Researcher: The surface this nanobody covers is a mostly helical patch, with adjoining loops, on a Streptomyces anti-sigma factor antagonist.

The target sequence is: MSKTRTRSVPHPTEQPVRGATVLELRGEVDLARVPSLSARLDTLTAHGQPDLILDLRHVSFIDCAGLGVLCRARNRTLARQGRLRLVSDSGRFLRVLRHAGLSGVFEVHPHLPAGPTLTTATG

The starting binder is: QLQLVESGGGLVQAGGSMRLSCAASRNISGFLMGWHRQAPGKQRELVAKIIGDEIIYADSVKGRFTISRDNTKNTVYLQMNSLKVEDTAVYYCAAFDLGEITEYWGQGTQVTVSS

Here is the predicted structure of the unmutated complex.
């Protein structure tokens, strides 16, 4: 899926002027969702230096397969010298990461970045 | 309960290789399995972890270490190549159960890399 906010408009750059792409996830992130979500994340991490934000604030459940999808996106992003950020204000999610031994593996923020992401676009 | 026992550690020269094994007391297919290490005077840090079909490596070991598992033997391995003195640490096998939010740790195995 393209951006959850709006479709992009073609230009000399063919990309939004923004520094990051935001993908909002909702509901369950589990084994049943892996094929479709993996395909979308693979597209978003396929080119350049991906700058991707996954908004997890409306995710109600995540299992091992779901965590695997997040790890795949991270691995692909890092291989291309990009940046992956997760947005979650859930104490439960942070506890899951800690107990899974993943503290410090993901960059996690409680909120989306402030509105002027265009002024912080990274190369 | 899940018990984890590490083996394969010891003394090795820099540039050498070593393979660690972690034997689990029961089926590990439902656990997030990984390796951590703790050097003297430092905090324990992630080395490698298997999550679903994906693997996470610490930057300091990427390209040199490989984690794998054999579910039929309930065993996780860490192949360590191109070892450096800074890899000297006690290496711990770990298992995490998402359903119970429970961690299991082995007793650790010492790896010492000499120059």
């Amino acid at each position: 899926m393209s951006k959850t906010r709006t479709r992009s408009v073609p230009h000399p750059t063919e990309q939004p002027v923004r520094g990051a792409t935001v993908l909002e996830l909702r509901g369950e992130v589990d084994l049943a969702r892996v094929p479709s979500l993996s395909a979308r994340l693979d597209t978003l991490t396929a080119h350049g230096q991906p700058d991707l934000i996954l908004d997890l604030r409306h995710v109600s459940f995540i299992d091992c397969a779901g965590l695997g999808v997040l790890c795949r996106a991270r691995n692909r992003t890092l291989a291309r010298q990009g940046r992956l950020r997760l947005v979650s204000d859930s104490g439960r999610f942070l506890r899951v990461l800690r107990h899974a031994g993943l503290s410090g593996v993901f960059e996690v923020h409680p909120h989306l970045p402030a509105g002027p992401t265009l002024t912080t676009a990274t190369g | 309960q899940l018990q984890l026992v590490e083996s394969g550690g010891g003394l090795v020269q820099a540039g050498g290789s070593m393979r660690l094994s972690c034997a689990a007391s029961r089926n590990i297919s439902g656990f997030l399995m990984g390796w951590h290490r703790q050097a003297p005077g430092k905090q324990r840090e992630l080395v490698a972890k298997i999550i679903g079909d994906e693997i996470i490596y610490a930057d300091s070991v990427k390209g040199r270490f490989t984690i794998s598992r054999d579910n039929t033997k309930n065993t996780v391995y860490l192949q360590m190549n191109s070892l450096k003195v800074e890899d000297t640490a006690v290496y711990y096998c770990a298992a995490f159960d998402l359903g119970e939010i429970t961690e299991y740790w082995g007793q650790g195995t010492q790896v010492t890399v000499s120059s």

Numbering runs sequentially along each chain, without an antibody scheme. How do the two meet?

Modeller: The binder's CDR2 lies along the target helix carrying L67, C71, R72 and N75. CDR3 covers target C64, V96, H99 and A100, and L32 of CDR1 also touches C64 and A100. Every structure and outcome here is a computed view of the interface, not a laboratory measurement.

Researcher: Each step alters the binder that is the running best. Should E54->D be avoided?

Modeller: Yes, predicted binding drops. In CDR2, E54 rests against target C71 and R72, forms a salt bridge with R72 and hydrogen-bonds to N75. Aspartate keeps the charge but is shorter, so it may not reach, though the variant has no reliable pose to confirm that.

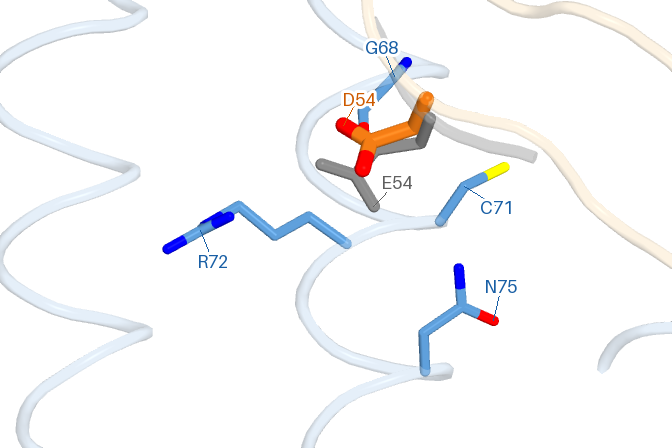
E54->D near target C71, R72 and N75, with the old side chain gray, the new one orange and target residues blue. Only one of the repeated predictions is pictured each time, with dashes for its possible hydrogen bonds; the discussion ignores those that don't recur across predictions.

Researcher: How would I56->P with I101->N change engagement with the target?

Modeller: The pair weakens modelled engagement. Binder I56 in CDR2 touches target C71, R74 and V105, while I101 in CDR3 touches target H99. The variant cannot be placed confidently. Lost nonpolar packing is plausible, but neither swap can be blamed alone.

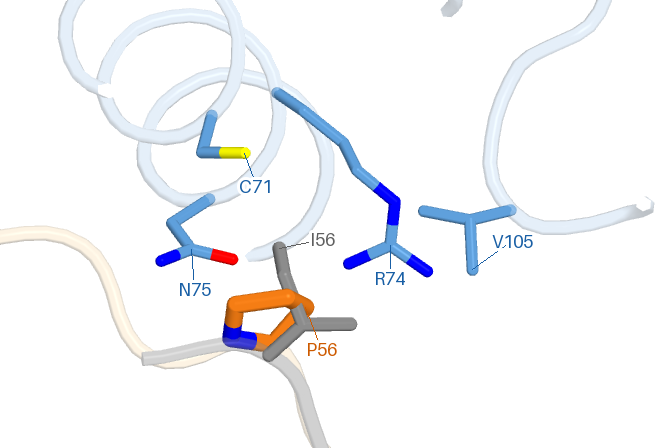
I56->P laid onto the earlier design's pose, near target C71, R74 and V105.

Researcher: Does E54->F with I55->T push affinity up or down?

Modeller: Neither direction, the prediction suggests, so the running best stays. The pose shifts, and F54 trades the polar bonds to target R72 and N75 for packing against L102 and V105, keeping C71. T55 lacks the backbone hydrogen bond that I55 makes to N75. Binder K49 loses its hydrogen bond to target A100, F96 leaves A100, and I56 leaves C71. The new hydrophobic contacts may offset these losses.

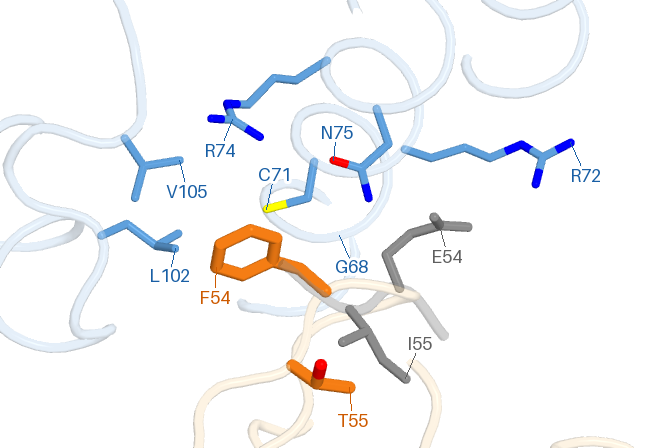
E54->F and I55->T with target C71, R72, N75, L102 and V105.

Researcher: Choose one label for I51->L: beneficial, detrimental or neutral.

Modeller: Detrimental, as predicted binding goes. I51 in CDR2 sits against a hydrophobic patch of target L67, C71 and L102. Leucine is just as large and nonpolar, yet gives no dependable pose, which suggests that branching matters here.

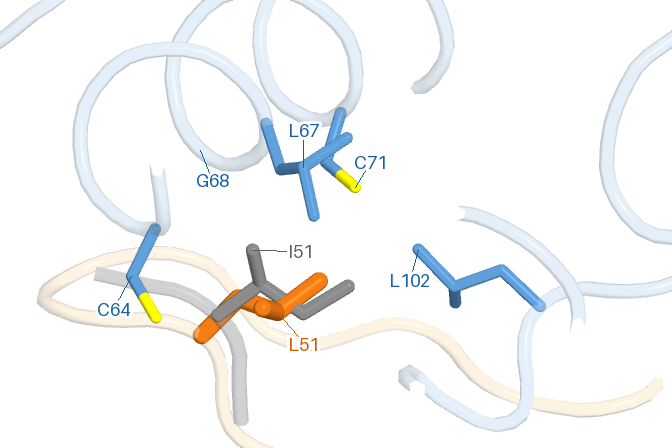
I51->L beside target L67, C71 and L102.

Researcher: Suppose I51->F were present. Would this be a poorer binder?

Modeller: Yes, it is predicted to be poorer. No convincing pose replaces isoleucine's fit against target L67, C71 and L102. A rigid ring may be the wrong shape for that space.

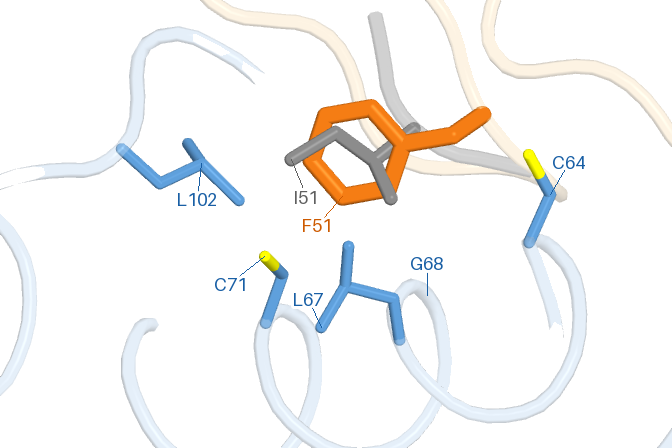
I51->F beside target L67, C71 and L102.

Researcher: Does I51->M with E54->F retain, exceed or fall short of the running best's binding?

Modeller: It is expected to fall short. The swaps alter both the packing at target L67 and the polar bonds to R72 and N75, and the placement becomes uncertain. F54 is tolerated alongside T55, which casts suspicion on methionine without isolating it.

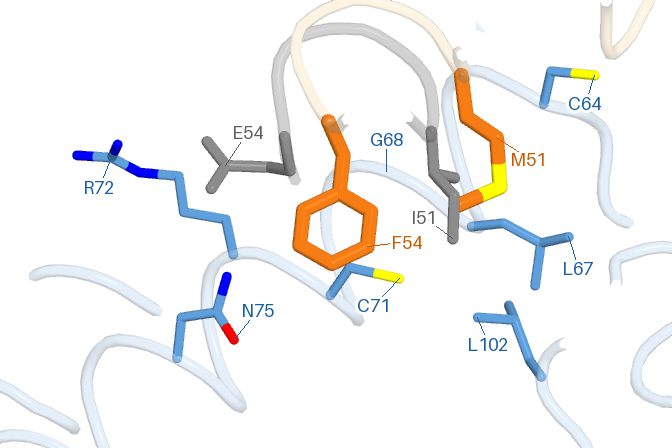
I51->M and E54->F with target L67, C71, R72, N75 and L102.

Researcher: Should G52->W be avoided?

Modeller: No, it boosts predicted binding and joins the running best. Glycine at this CDR2 position only grazes target C64, whereas tryptophan lies against L31, C64 and A65. The ring probably helps by covering nonpolar surface that glycine leaves open.

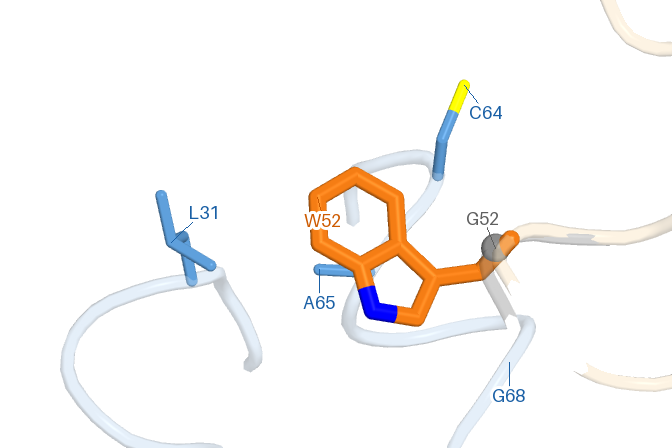
G52->W with target L31, C64 and A65.

Researcher: How would I55->L change engagement?

Modeller: It leaves computed engagement about the same and is not kept. Either residue hydrogen-bonds to target N75 through its backbone, which may be why the side chain matters little. Binder E103 also gains packing against target H99, without evident benefit.

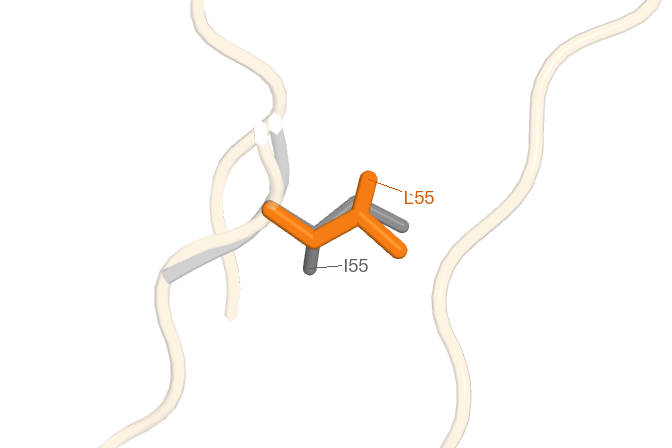
I55->L, with no target residue close enough to be drawn.

Researcher: With W52 in place, does I51->L push affinity up or down?

Modeller: Far down, in the prediction. Isoleucine still contacts target L67, C71 and L102, and leucine again yields no trustworthy pose. The neighbouring tryptophan apparently cannot compensate.

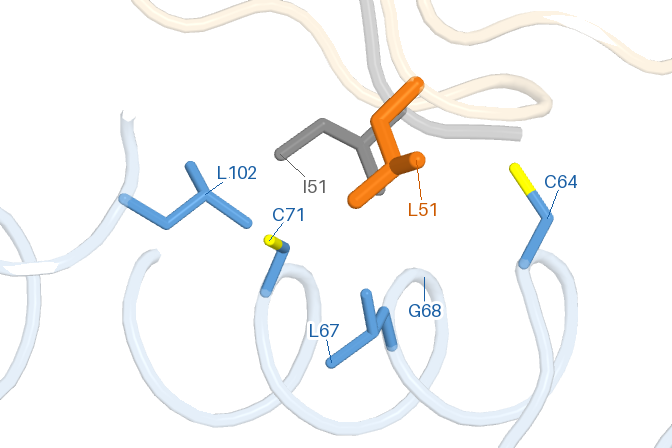
I51->L among target C64, L67, C71 and L102.

Researcher: Is E54->R beneficial, detrimental or neutral?

Modeller: Strongly detrimental to predicted binding. Glutamate pairs with target R72 and bonds to N75, while the arginine variant finds no settled placement. Repulsion from a positive charge beside R72 is a likely reason.

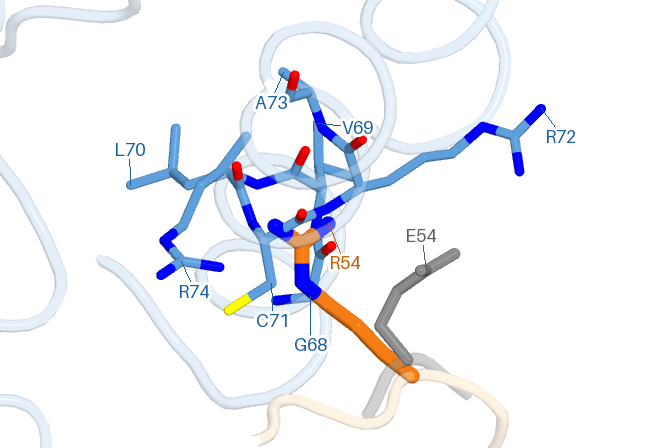
E54->R laid onto the earlier design's pose, near target C71, R72 and R74.

Researcher: Suppose I51->D were present. Would the binder be poorer?

Modeller: Yes, much poorer as modelled, and without a credible pose. Burying a carboxylate where isoleucine meets target L67, C71 and L102 would presumably strip away its water without supplying a charged partner.

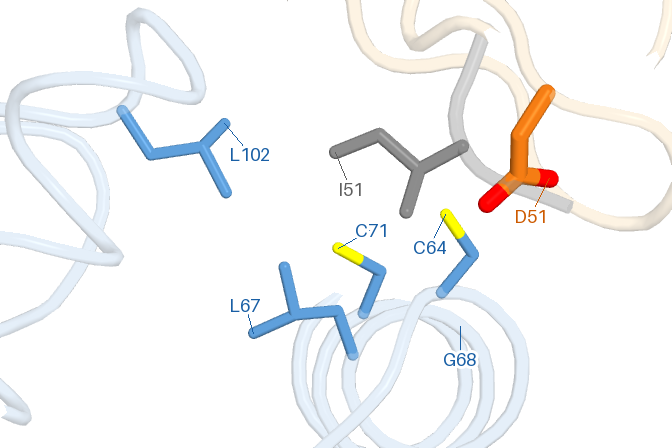
I51->D laid onto the earlier design's pose, near target L67, C71 and L102.

Researcher: Does I101->D retain, exceed or fall short of the running best's binding?

Modeller: It retains the predicted binding, and I101 stays. Both side chains touch target H99, and aspartate adds a hydrogen bond to it. That bond may only repay the cost of partly removing the charge from water.

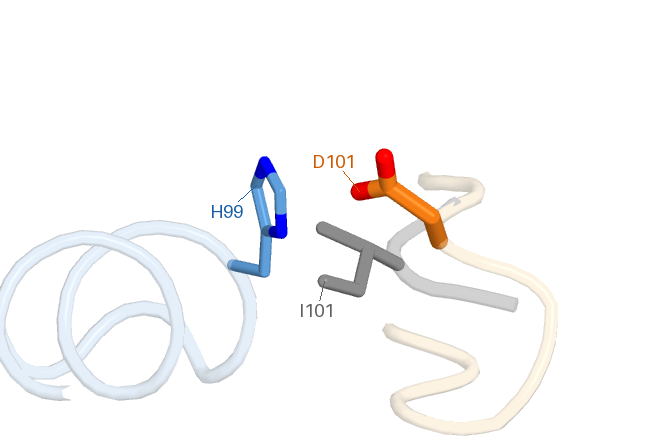
I101->D beside target H99.

Researcher: Should L98->V be avoided?

Modeller: No, predicted binding rises greatly, and V98 is carried forward. In CDR3, leucine contacts target D63, C64 and L67, and valine keeps these while adding I62. The backbone of binder G99 now hydrogen-bonds to target R92, and binder I101 reaches R92 and V96. Meanwhile binder L32 leaves target C64, and K49 stops packing against A100 and G101. The shorter side chain seems to let CDR3 settle closer.

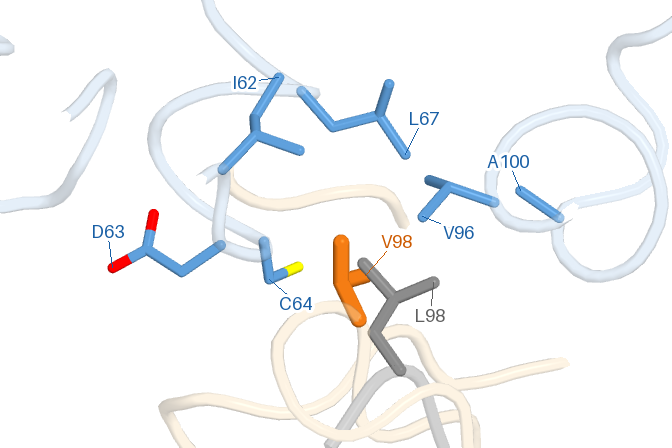
L98->V with target I62, D63, C64, L67 and V96.

Researcher: How would W52->G change engagement now?

Modeller: It weakens modelled engagement, so W52 stays. Packing against target L31, C64 and A65 gives way to a faint touch on C64 and G68, and binder V98 loses target I62. Binder I51 gains target G68 and E54 regains a salt bridge to R72, but these apparently do not replace the ring.

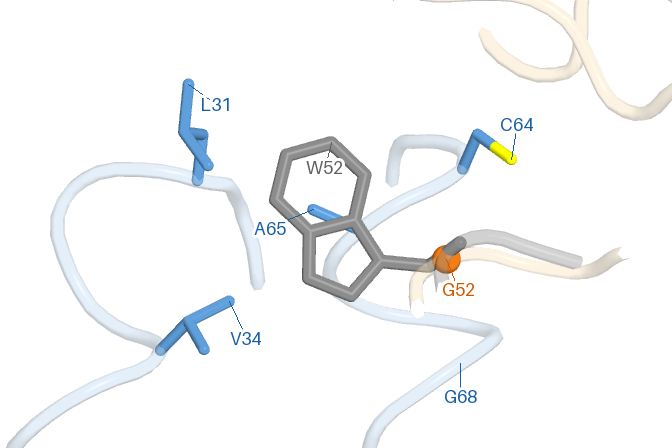
W52->G with target L31, C64, A65 and G68.

Researcher: Does G30->S with W52->F push affinity up or down?

Modeller: Up, by prediction, and both swaps enter the running best. F52 keeps target L31 and A65 and exchanges C64 for V34. Binder position 30, in CDR1, only brushes C64 with either residue. The visible change is at the ring, but the credit belongs to the pair, since neither swap appears alone.

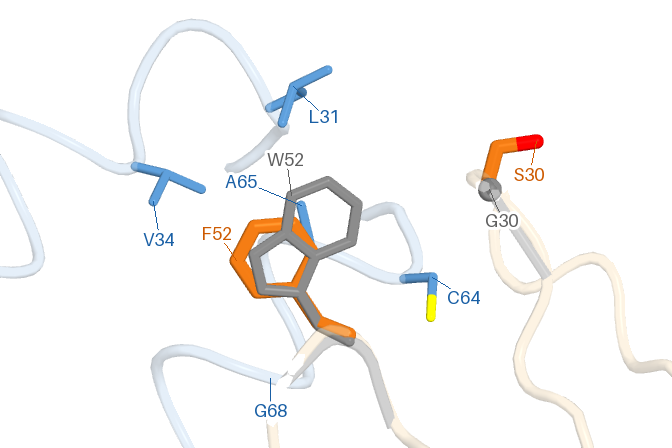
W52->F and G30->S with target L31, V34, C64 and A65.

Researcher: Which label suits F52->G: beneficial, detrimental or neutral?

Modeller: Detrimental to computed binding. Phenylalanine covers target L31, V34 and A65, while glycine merely skims C64 and A65. Binder L32 picks up target C64 and I51 picks up G68, but covering this nonpolar patch again appears to be worth more.

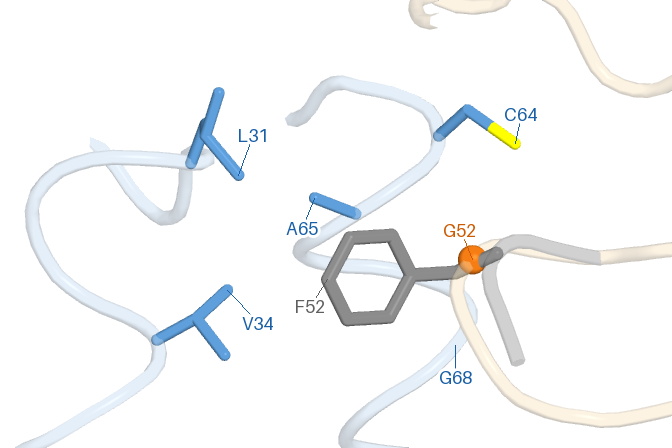
F52->G with target L31, V34, C64 and A65.

Researcher: Suppose I51->Y and G99->S were present. Would the binder be poorer?

Modeller: Yes, it is expected to be far poorer. Y51 keeps target L102, trades L67 for C71 and hydrogen-bonds to the backbone of A100. S99 preserves the backbone bond to target R92, and binder L32 gains C64. These contacts do not explain so large a drop. The other swaps at position 51 make tyrosine the suspect, but serine may contribute.

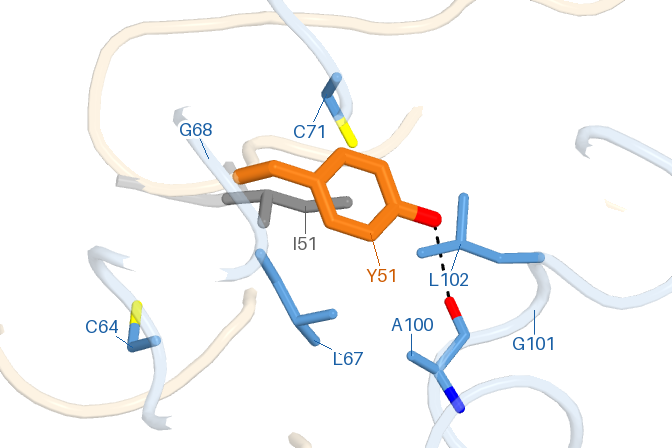
I51->Y with target L67, C71, A100 and L102.

Researcher: Does F96->W retain, exceed or fall short of the running best's binding?

Modeller: It falls far short in the prediction. F96 in CDR3 rests on target H99 and A100. Tryptophan keeps H99 and bonds to its backbone but loses A100. Binder V98 also loses target I62 and V96, and E103 loses its hydrogen bond to H99. The larger ring probably displaces its CDR3 neighbours.

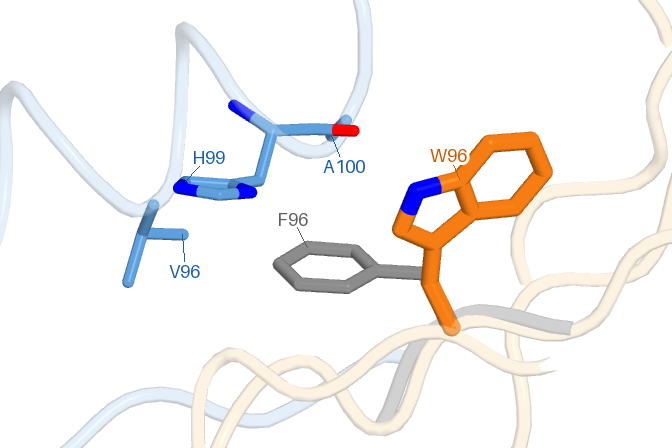
F96->W with target V96, H99 and A100.

Researcher: Which design is best overall?

Modeller: The one carrying G30->S, G52->F and L98->V. Its predicted binding is far better than the start's, and its interface is modelled with confidence.

Its sequence is: QLQLVESGGGLVQAGGSMRLSCAASRNISSFLMGWHRQAPGKQRELVAKIIFDEIIYADSVKGRFTISRDNTKNTVYLQMNSLKVEDTAVYYCAAFDVGEITEYWGQGTQVTVSS

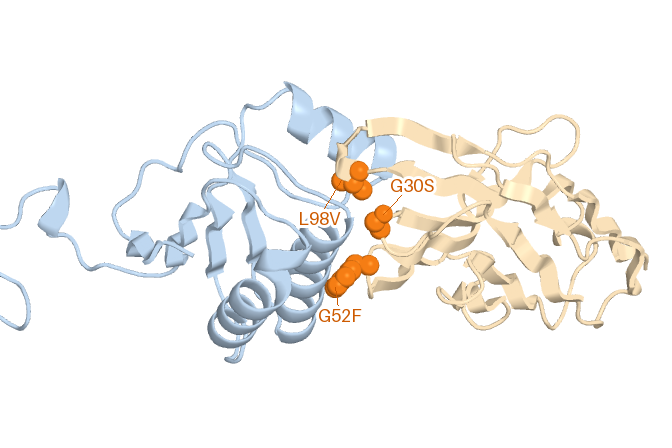
The whole final complex, with the target pale blue, the binder pale orange and the side chains that differ from the start as orange spheres.

Researcher: What does this target want from a binder?

Modeller: The predictions favor closely fitted nonpolar side chains, edged by polar bonds. In CDR2, that means isoleucine at 51 against target L67 and L102, and an aromatic ring at 52 over L31 and A65. Glutamate suits 54, reaching target R72 and N75, although phenylalanine paired with T55 does about as well in a shifted pose. Binder K49 bonds to the target backbone at A100 and G101.

In CDR3, they favor valine over leucine at 98, against target I62, C64 and L67, and phenylalanine at 96, against H99 and A100. Binder G99 and E103 supply hydrogen bonds to target R92 and H99 respectively. There is some freedom at 55, which accepts leucine, and at 101, which accepts aspartate.

They disfavor replacing I51, even with leucine, as well as glycine at 52, aspartate or arginine at 54, tryptophan at 96, and P56 together with N101. An added hydrogen bond brings no predicted gain here when the surrounding packing is lost.